Editing a nanobody against UPF0235 protein COX92_01455

Target, the bacterial UPF0235 protein COX92_01455: MKIFVRVKPKAKEEKVEKIDDINFNVQVRALPEKGKANRAVIRALADYFNIGQSNIQIVSGSKSKLKIIEITKR

Starting nanobody, numbered sequentially along its chain: QVQLVETGGGSVQAGDSLTLSCAASERISSFEPLGWYRQVPGKEREPVAALRTSDGIANYADSVEGRFTISRDNAKNTMYLRMSSLKPEDTAVYYCAALGRLRGGTDSIYWGQGTQVTVSS

Predicted starting complex, target first:
């Protein structure tokens, strides 16, 4: 399953908001520095979907506000 | 404030192709992502396709992947949905949407008025 994830770093609170089945907003506290926000996004989505982090991969847009993320469900 | 207007809807037979257009009152390159949604009466509006406008990469709902193509023409300020191999279950009102801004602004979602697509068996 592939989703678009719009990321807001440096947020006051971490939050995953489902817009619809293929579009999500994710807020993370992490700074938008090399990989920190990306790792926080992966953790937040893993918690949201209740799956291991290894099932979540940023397939495009690692340096972009809007990412394509692949989620491998059980 | 942002106005989106769909055109190109109509009645077709199963297996036909149809292309929808969406014109915007602002530059469509200002939004990311752009999207197409559809709604069957009595059901929730569902996503069909979304476009990352910065590089043109698309994402699709499973039910339409391989049959539908989202695209845009920045010069004409228009987004498109090319639908092929249409099925009766594709019958719906189709909406274009601007789901966020590329830079700054609000996170408001802007919707078009909808255009009817009817696919007969």

All structures and outcomes here are computed, not measured: each effect comes from comparing how a model rates the predicted interfaces.

1. What happens with Arg52→Tyr in the binder's CDR2 and Leu102→Asp in CDR3? Prediction: the variant scores below the parent sequence, here the starting nanobody. Arg52 lies against target Phe4, Leu66 and Ile68 and hydrogen-bonds to Ser60 and the Leu66 backbone, while Leu102 only grazes target Lys65. The variant has no reliable pose, and either edit could be responsible.

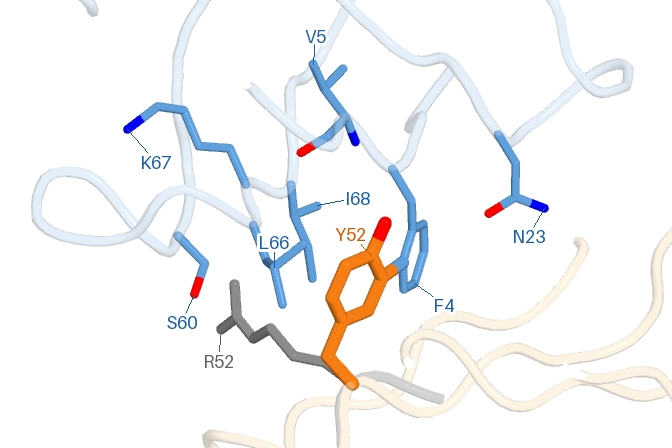
Arg52→Tyr near target Phe4, Ser60, Leu66 and Ile68, with the old side chain gray, the new one orange and target residues blue. Each close-up shows one of several predicted models, with close polar atoms joined by dashes; a bond that most other predictions lack is treated as absent in the text.

2. How does the binder take Glu32→Ser in CDR1, Leu51→Thr in CDR2 and Gly100→Ile in CDR3? Prediction: it is less likely to bind, by the model. Glu32 rests on target Leu66, whereas Leu51 and Gly100 only brush target Phe4 and Arg6, respectively. The model cannot place the variant with confidence, so the contacts single out no cause.

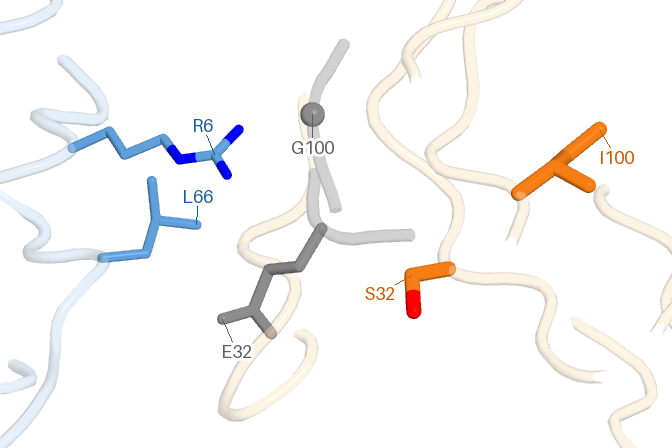
Glu32→Ser and Gly100→Ile, overlaid on the parent's pose, with target Arg6 and Leu66.

3. What does Arg52→Thr do alone? Prediction: the edit is harmful, and the pose becomes uncertain. Arginine offers a long stem for packing and a tip that donates hydrogen bonds. Threonine is probably too short to span target Phe4, Ser60, Leu66 and Ile68 in the same way.

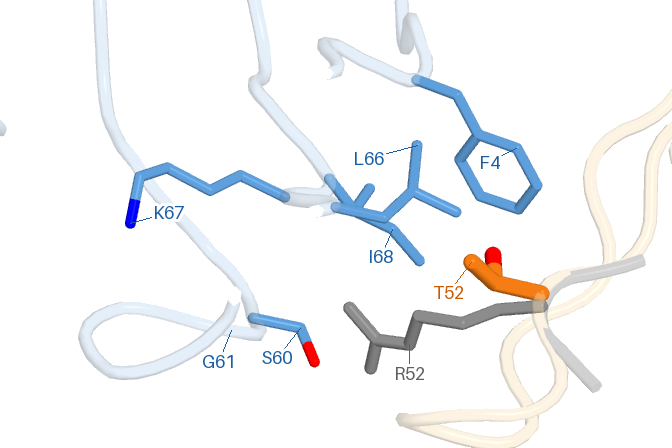
Arg52→Thr, overlaid on the parent's pose, with target Phe4, Ser60, Leu66 and Ile68.

4. What follows from Leu51→Val and Asn59→Met in CDR2, with Gly105→Tyr in CDR3? Prediction: the variant scores above the parent sequence and replaces it. Val51 still just skims target Phe4. Met59 gives up asparagine's hydrogen bond to the target Lys2 backbone but extends its packing from Lys2 and Phe4 to Ile3 and Ile68, a largely nonpolar strand surface. Tyr105 meets target Lys8, Pro9 and Lys65, where glycine had no lasting contact.

The binder's backbone bonds shift too: Leu102 and Gly104 gain bonds to target Lys65, and Thr106 gains one to target Arg6 as Arg101 loses its own. The added packing plausibly helps, but no edit can be credited alone.

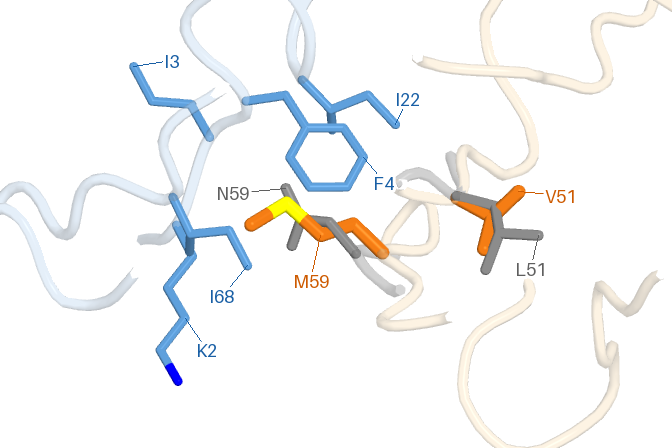
Asn59→Met and Leu51→Val with target Lys2, Ile3, Phe4, Ile22 and Ile68.

5. How do Glu32→Thr and Leu102→Gly compare? Prediction: together they are harmful. Thr32 keeps the contact with target Leu66 and adds a backbone hydrogen bond to Arg6. However, binder positions 101, 102 and 104 lose their backbone bonds to target Lys65, and Thr106 loses its bond to Arg6. A flexible glycine may loosen CDR3, though its effect is not isolated.

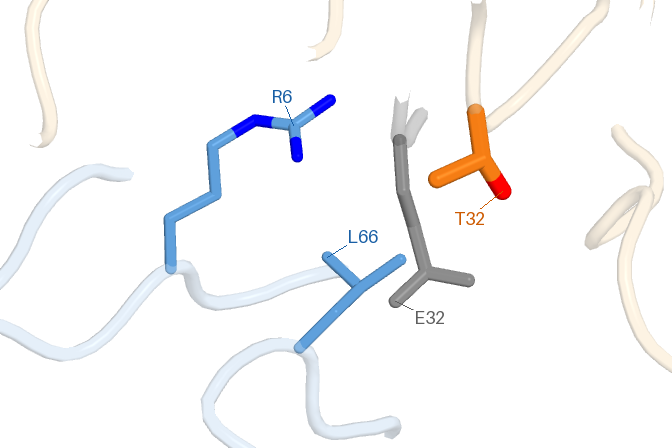
Glu32→Thr with target Arg6 and Leu66.

6. What about Glu32→Tyr with Leu102→Pro? Prediction: this variant scores far below the parent sequence, with no dependable pose. A bulky ring replaces the glutamate lying on target Leu66, and proline constrains the backbone where Leu102 bonds to target Lys65. Either could disturb the fit.

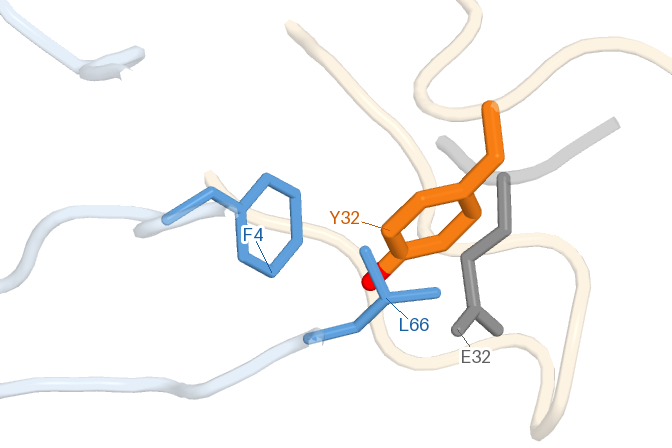
Glu32→Tyr with target Phe4 and Leu66.

7. What is the effect of Glu32→Met by itself? Prediction: the binder is much less likely to bind, by the model, which no longer settles on a pose. Methionine might seem a natural partner for target Leu66, but it removes a negative charge near target Arg6 and Lys65. That charge may matter, even though Glu32 forms no salt bridge in the parent sequence.

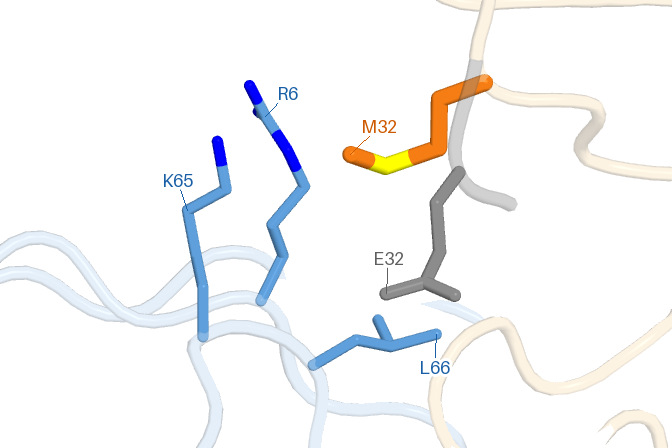
Glu32→Met, overlaid on the parent's pose, with target Arg6, Lys65 and Leu66.

8. Where does Pro33→Thr in CDR1 leave the design? Prediction: far below the parent sequence, and without a trustworthy pose. Proline's ring sits against target Phe4 and Leu66 while restricting the binder's backbone. Threonine is more polar and less rigid, and probably suits this nonpolar spot poorly.

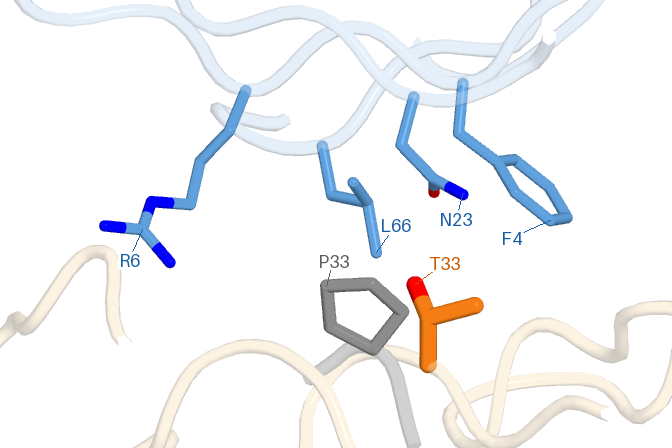
Pro33→Thr with target Phe4, Arg6, Asn23 and Leu66.

9. How does Pro33→Leu fare alongside Ile57→Met in CDR2? Prediction: the pair is harmful. Leu33 still contacts target Phe4 and Leu66, and Met57 still contacts target Ile68, but their neighbors rearrange. Binder Glu32 leaves target Leu66 for salt bridges with Arg6 and Lys65, and framework Tyr37 gains a hydrogen bond to target Asn23. Meanwhile, framework Pro47 loses its packing on target Asp20, and binder Arg52 comes off target Phe4. The new polar contacts apparently do not repay the lost packing.

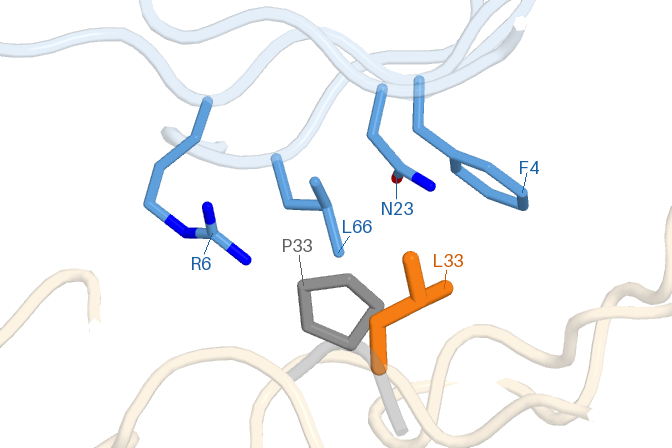
Pro33→Leu with target Phe4, Arg6, Asn23 and Leu66.

10. What comes of Gly100→Thr in CDR3? Prediction: the variant scores below the parent sequence. Glycine hardly reaches target Arg6, whereas Thr100 bonds to it through the backbone, as binder Glu32 now does. Binder Tyr37 also bonds to target Asn23, and binder Arg52 packs against target Ser60. Yet binder Arg101, Leu102 and Gly104 all lose their backbone bonds to target Lys65, suggesting that the branched side chain shifts the loop unfavorably.

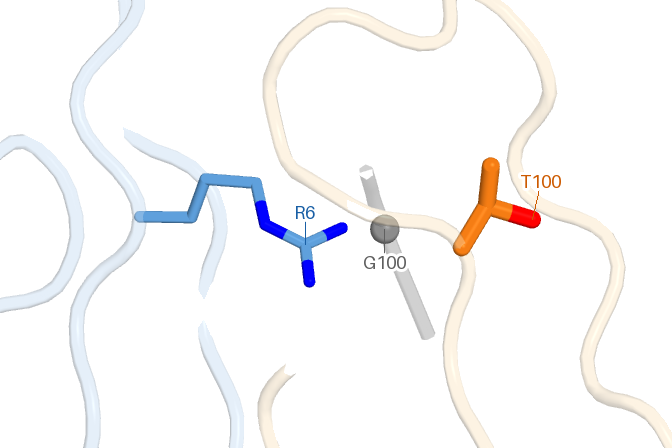
Gly100→Thr with target Arg6.

11. What if Pro33→Tyr and Val51→Ile come with Arg101→Gln in CDR3? Prediction: the combination is very harmful and leaves the pose unresolved. Val51 has only a glancing contact with target Phe4, and Arg101 bonds to target Lys65 through its backbone. Tyrosine may crowd the space that Pro33 fills at target Phe4 and Leu66, but the three effects cannot be separated.

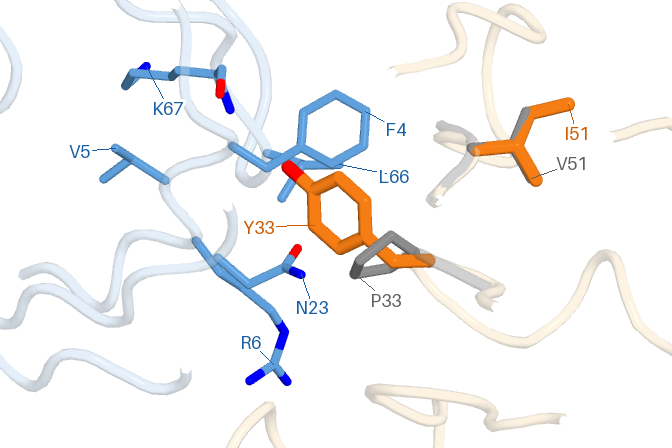
Pro33→Tyr and Val51→Ile, overlaid on the parent's pose, with target Phe4, Arg6 and Leu66.

12. How does CDR2 respond to Val51→Phe and Met59→Tyr? Prediction: the variant is less likely to bind, by the model, and its placement is uncertain. Flexible Met59 fits against target Lys2, Ile3, Phe4 and Ile68, with Val51 at the edge of Phe4. One or both rigid rings may be too bulky here.

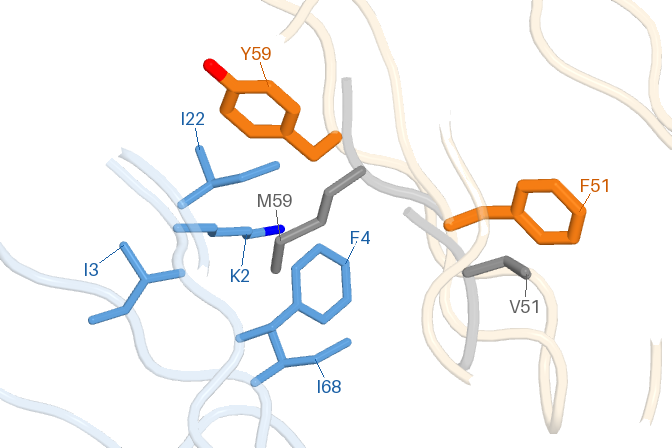
Met59→Tyr and Val51→Phe with target Lys2, Ile3, Phe4, Ile22 and Ile68.

13. What happens when Pro33→Thr is paired with Leu99→Phe in CDR3? Prediction: the variant scores far below the parent sequence and lacks a reliable pose. Leu99 lightly touches target Arg6 and Asn23. Replacing the proline on target Phe4 and Leu66 with threonine was already very harmful alone, so this says little about phenylalanine, except that it brings no rescue.

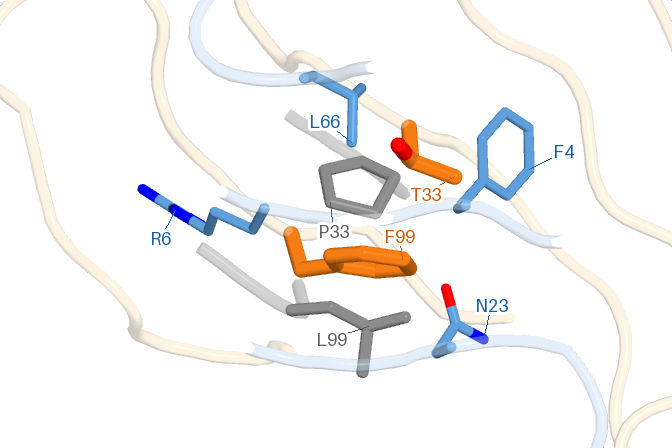
Pro33→Thr and Leu99→Phe with target Phe4, Arg6, Asn23 and Leu66.

14. What does Arg52→Phe do? Prediction: it is very harmful, and the model finds no convincing pose. Phenylalanine could in principle pack against target Phe4, Leu66 and Ile68, but its side chain cannot hydrogen-bond to Ser60 or the Leu66 backbone. Together with the threonine result, this suggests that the position needs both reach and hydrogen-bond donors.

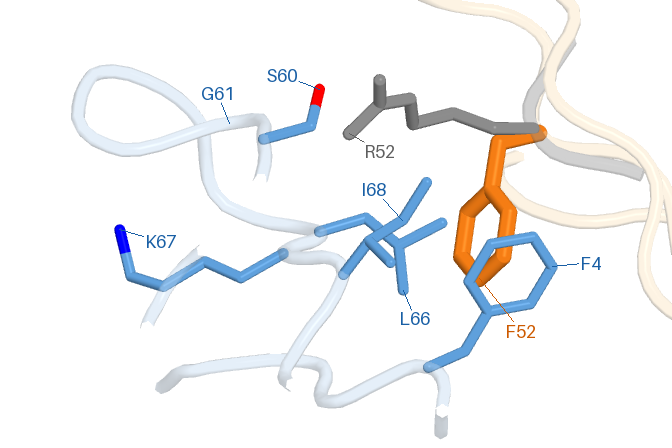
Arg52→Phe, overlaid on the parent's pose, with target Phe4, Ser60, Leu66 and Ile68.

15. How do Pro33→Leu, Arg52→Tyr and Tyr105→Gln act together? Prediction: the variant is much less likely to bind, by the model. The edits replace two residues that share target Phe4 and Leu66, plus the ring lying on target Lys8, Pro9 and Lys65. No pose is well supported, as with every Arg52 replacement so far, though all three edits may contribute.

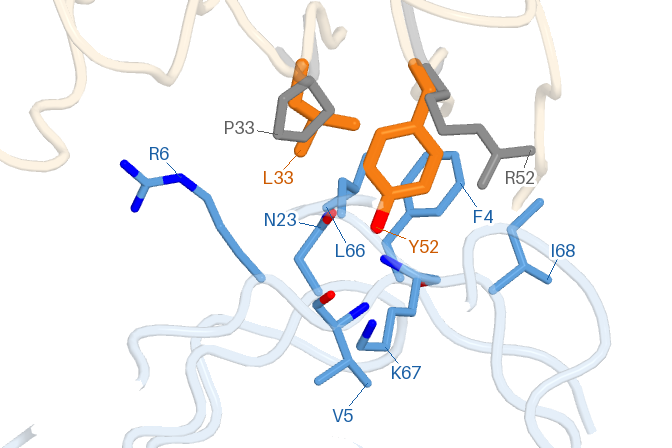
Arg52→Tyr and Pro33→Leu, overlaid on the parent's pose, with target Phe4, Leu66 and Ile68.

16. What results from Met59→Val with Arg103→Ser in CDR3? Prediction: the pair is helpful, and this variant becomes the parent sequence. Val59 keeps methionine's contacts with target Lys2, Ile3, Phe4 and Ile68 and adds Ile22. Arg103 only grazed target Lys65, and Ser103 makes no stable contact. Binder Glu32 gains a backbone bond to target Arg6, while binder Arg101 and Gly104 lose theirs to target Lys65 and Thr106 loses its bond to Arg6.

Those CDR3 bonds are evidently not essential. A snugger fit at 59 or less positive charge near the target's lysine could explain the gain, but neither is tested alone.

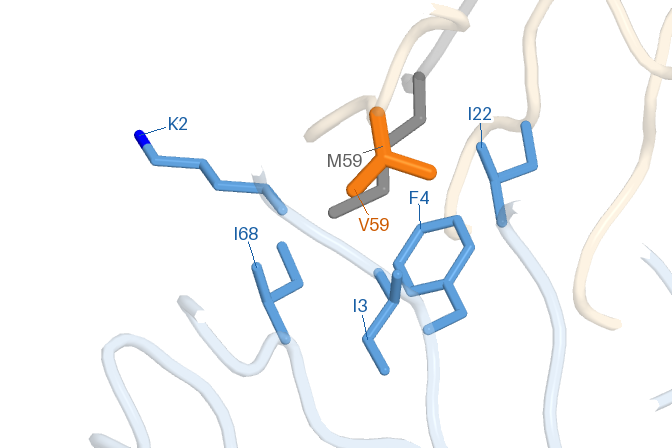
Met59→Val with target Lys2, Ile3, Phe4, Ile22 and Ile68.

17. What is the effect of Gly104→Pro in CDR3? Prediction: the variant scores above the parent sequence and is carried forward. Gly104 just brushes target Arg6 and Pro104 has no persistent target contact, so the contacts do not explain the gain. Proline may stiffen the loop in a useful shape.

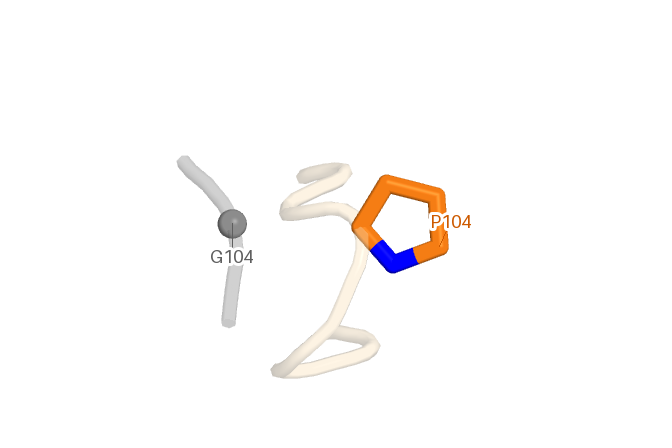
Gly104→Pro, with the old binder overlaid on the new pose and no target residue close enough to draw.

18. How does the binder handle Glu32→Val, Leu102→Trp and Tyr105→Trp? Prediction: the variant scores far below the parent sequence, and its pose is unreliable. In the parent, Glu32 bonds to target Arg6 through its backbone and rests on Leu66, Leu102 skims Arg6, and Tyr105 now lies against Arg6. Losing the acid, adding two large rings, or both could account for the drop.

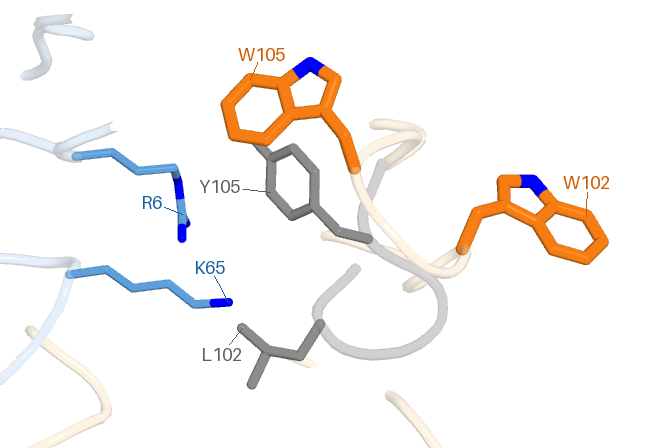
Tyr105→Trp and Leu102→Trp, overlaid on the parent's pose, with target Arg6 and Lys65.

19. What do Pro33→Leu, Ile57→Ala and Tyr105→Gly do together? Prediction: they are harmful. Leu33 keeps target Phe4 but loses Leu66. Ala57 only grazes target Phe4 and Ile68, where isoleucine packed against Ile68, and Gly105 gives up tyrosine's contact with target Arg6. Binder Glu32 also loses its bond to target Arg6, and binder Leu99 its packing on target Asn23. The thinner interface probably explains the result.

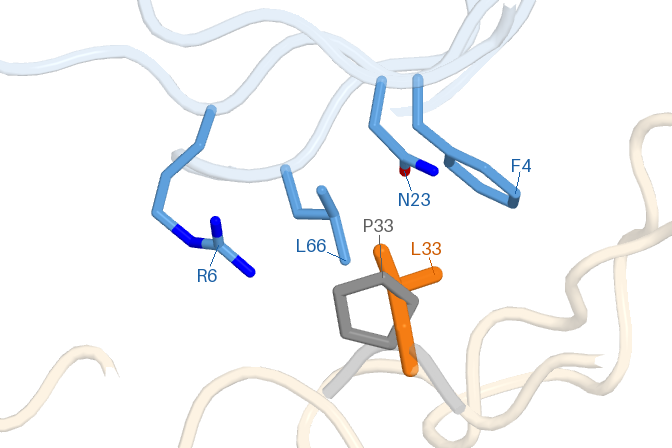
Pro33→Leu with target Phe4, Arg6, Asn23 and Leu66.

The best design overall is variant 17, which scores far above the starting nanobody and has a confidently predicted interface. Relative to the start, it carries Leu51→Val, Asn59→Val, Arg103→Ser, Gly104→Pro and Gly105→Tyr.

Final sequence: QVQLVETGGGSVQAGDSLTLSCAASERISSFEPLGWYRQVPGKEREPVAAVRTSDGIAVYADSVEGRFTISRDNAKNTMYLRMSSLKPEDTAVYYCAALGRLSPYTDSIYWGQGTQVTVSS

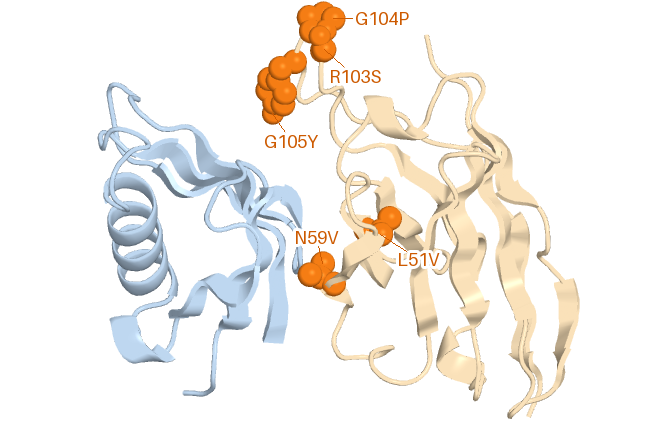
The whole final complex, with the target pale blue, the binder pale orange and side chains that differ from the start as orange spheres.

The predictions favor a binder that covers the target's strand surface at Phe4, Leu66 and Ile68. Binder Pro33 supplies a compact nonpolar ring, and Arg52 combines long-reaching packing with hydrogen bonds to target Ser60 and the Leu66 backbone. Glu32 places an acid near target Arg6 while resting on Leu66. Every variant that replaces one of these three scores lower. Binder Ala50 and Ile57 complete the nonpolar cover, and a modest aliphatic side chain at 59, valine in the best design, extends it to target Lys2, Ile3 and Ile22. Framework Tyr37 hydrogen-bonds to target Asp20, and Pro47 packs along Asp20 to Ile22, though neither was edited.

In CDR3, the predictions favor keeping glycine at 100 and placing proline at 104. Serine at 103 and a tyrosine at 105 that lies on target Arg6 belong to the best design, but their separate worth is untested. The model argues against aromatic or short replacements for Arg52, threonine at 33 and methionine at 32, and less directly against bulky rings at 33, 51 and 59. It also cautions against gaining polar contacts at the cost of existing packing.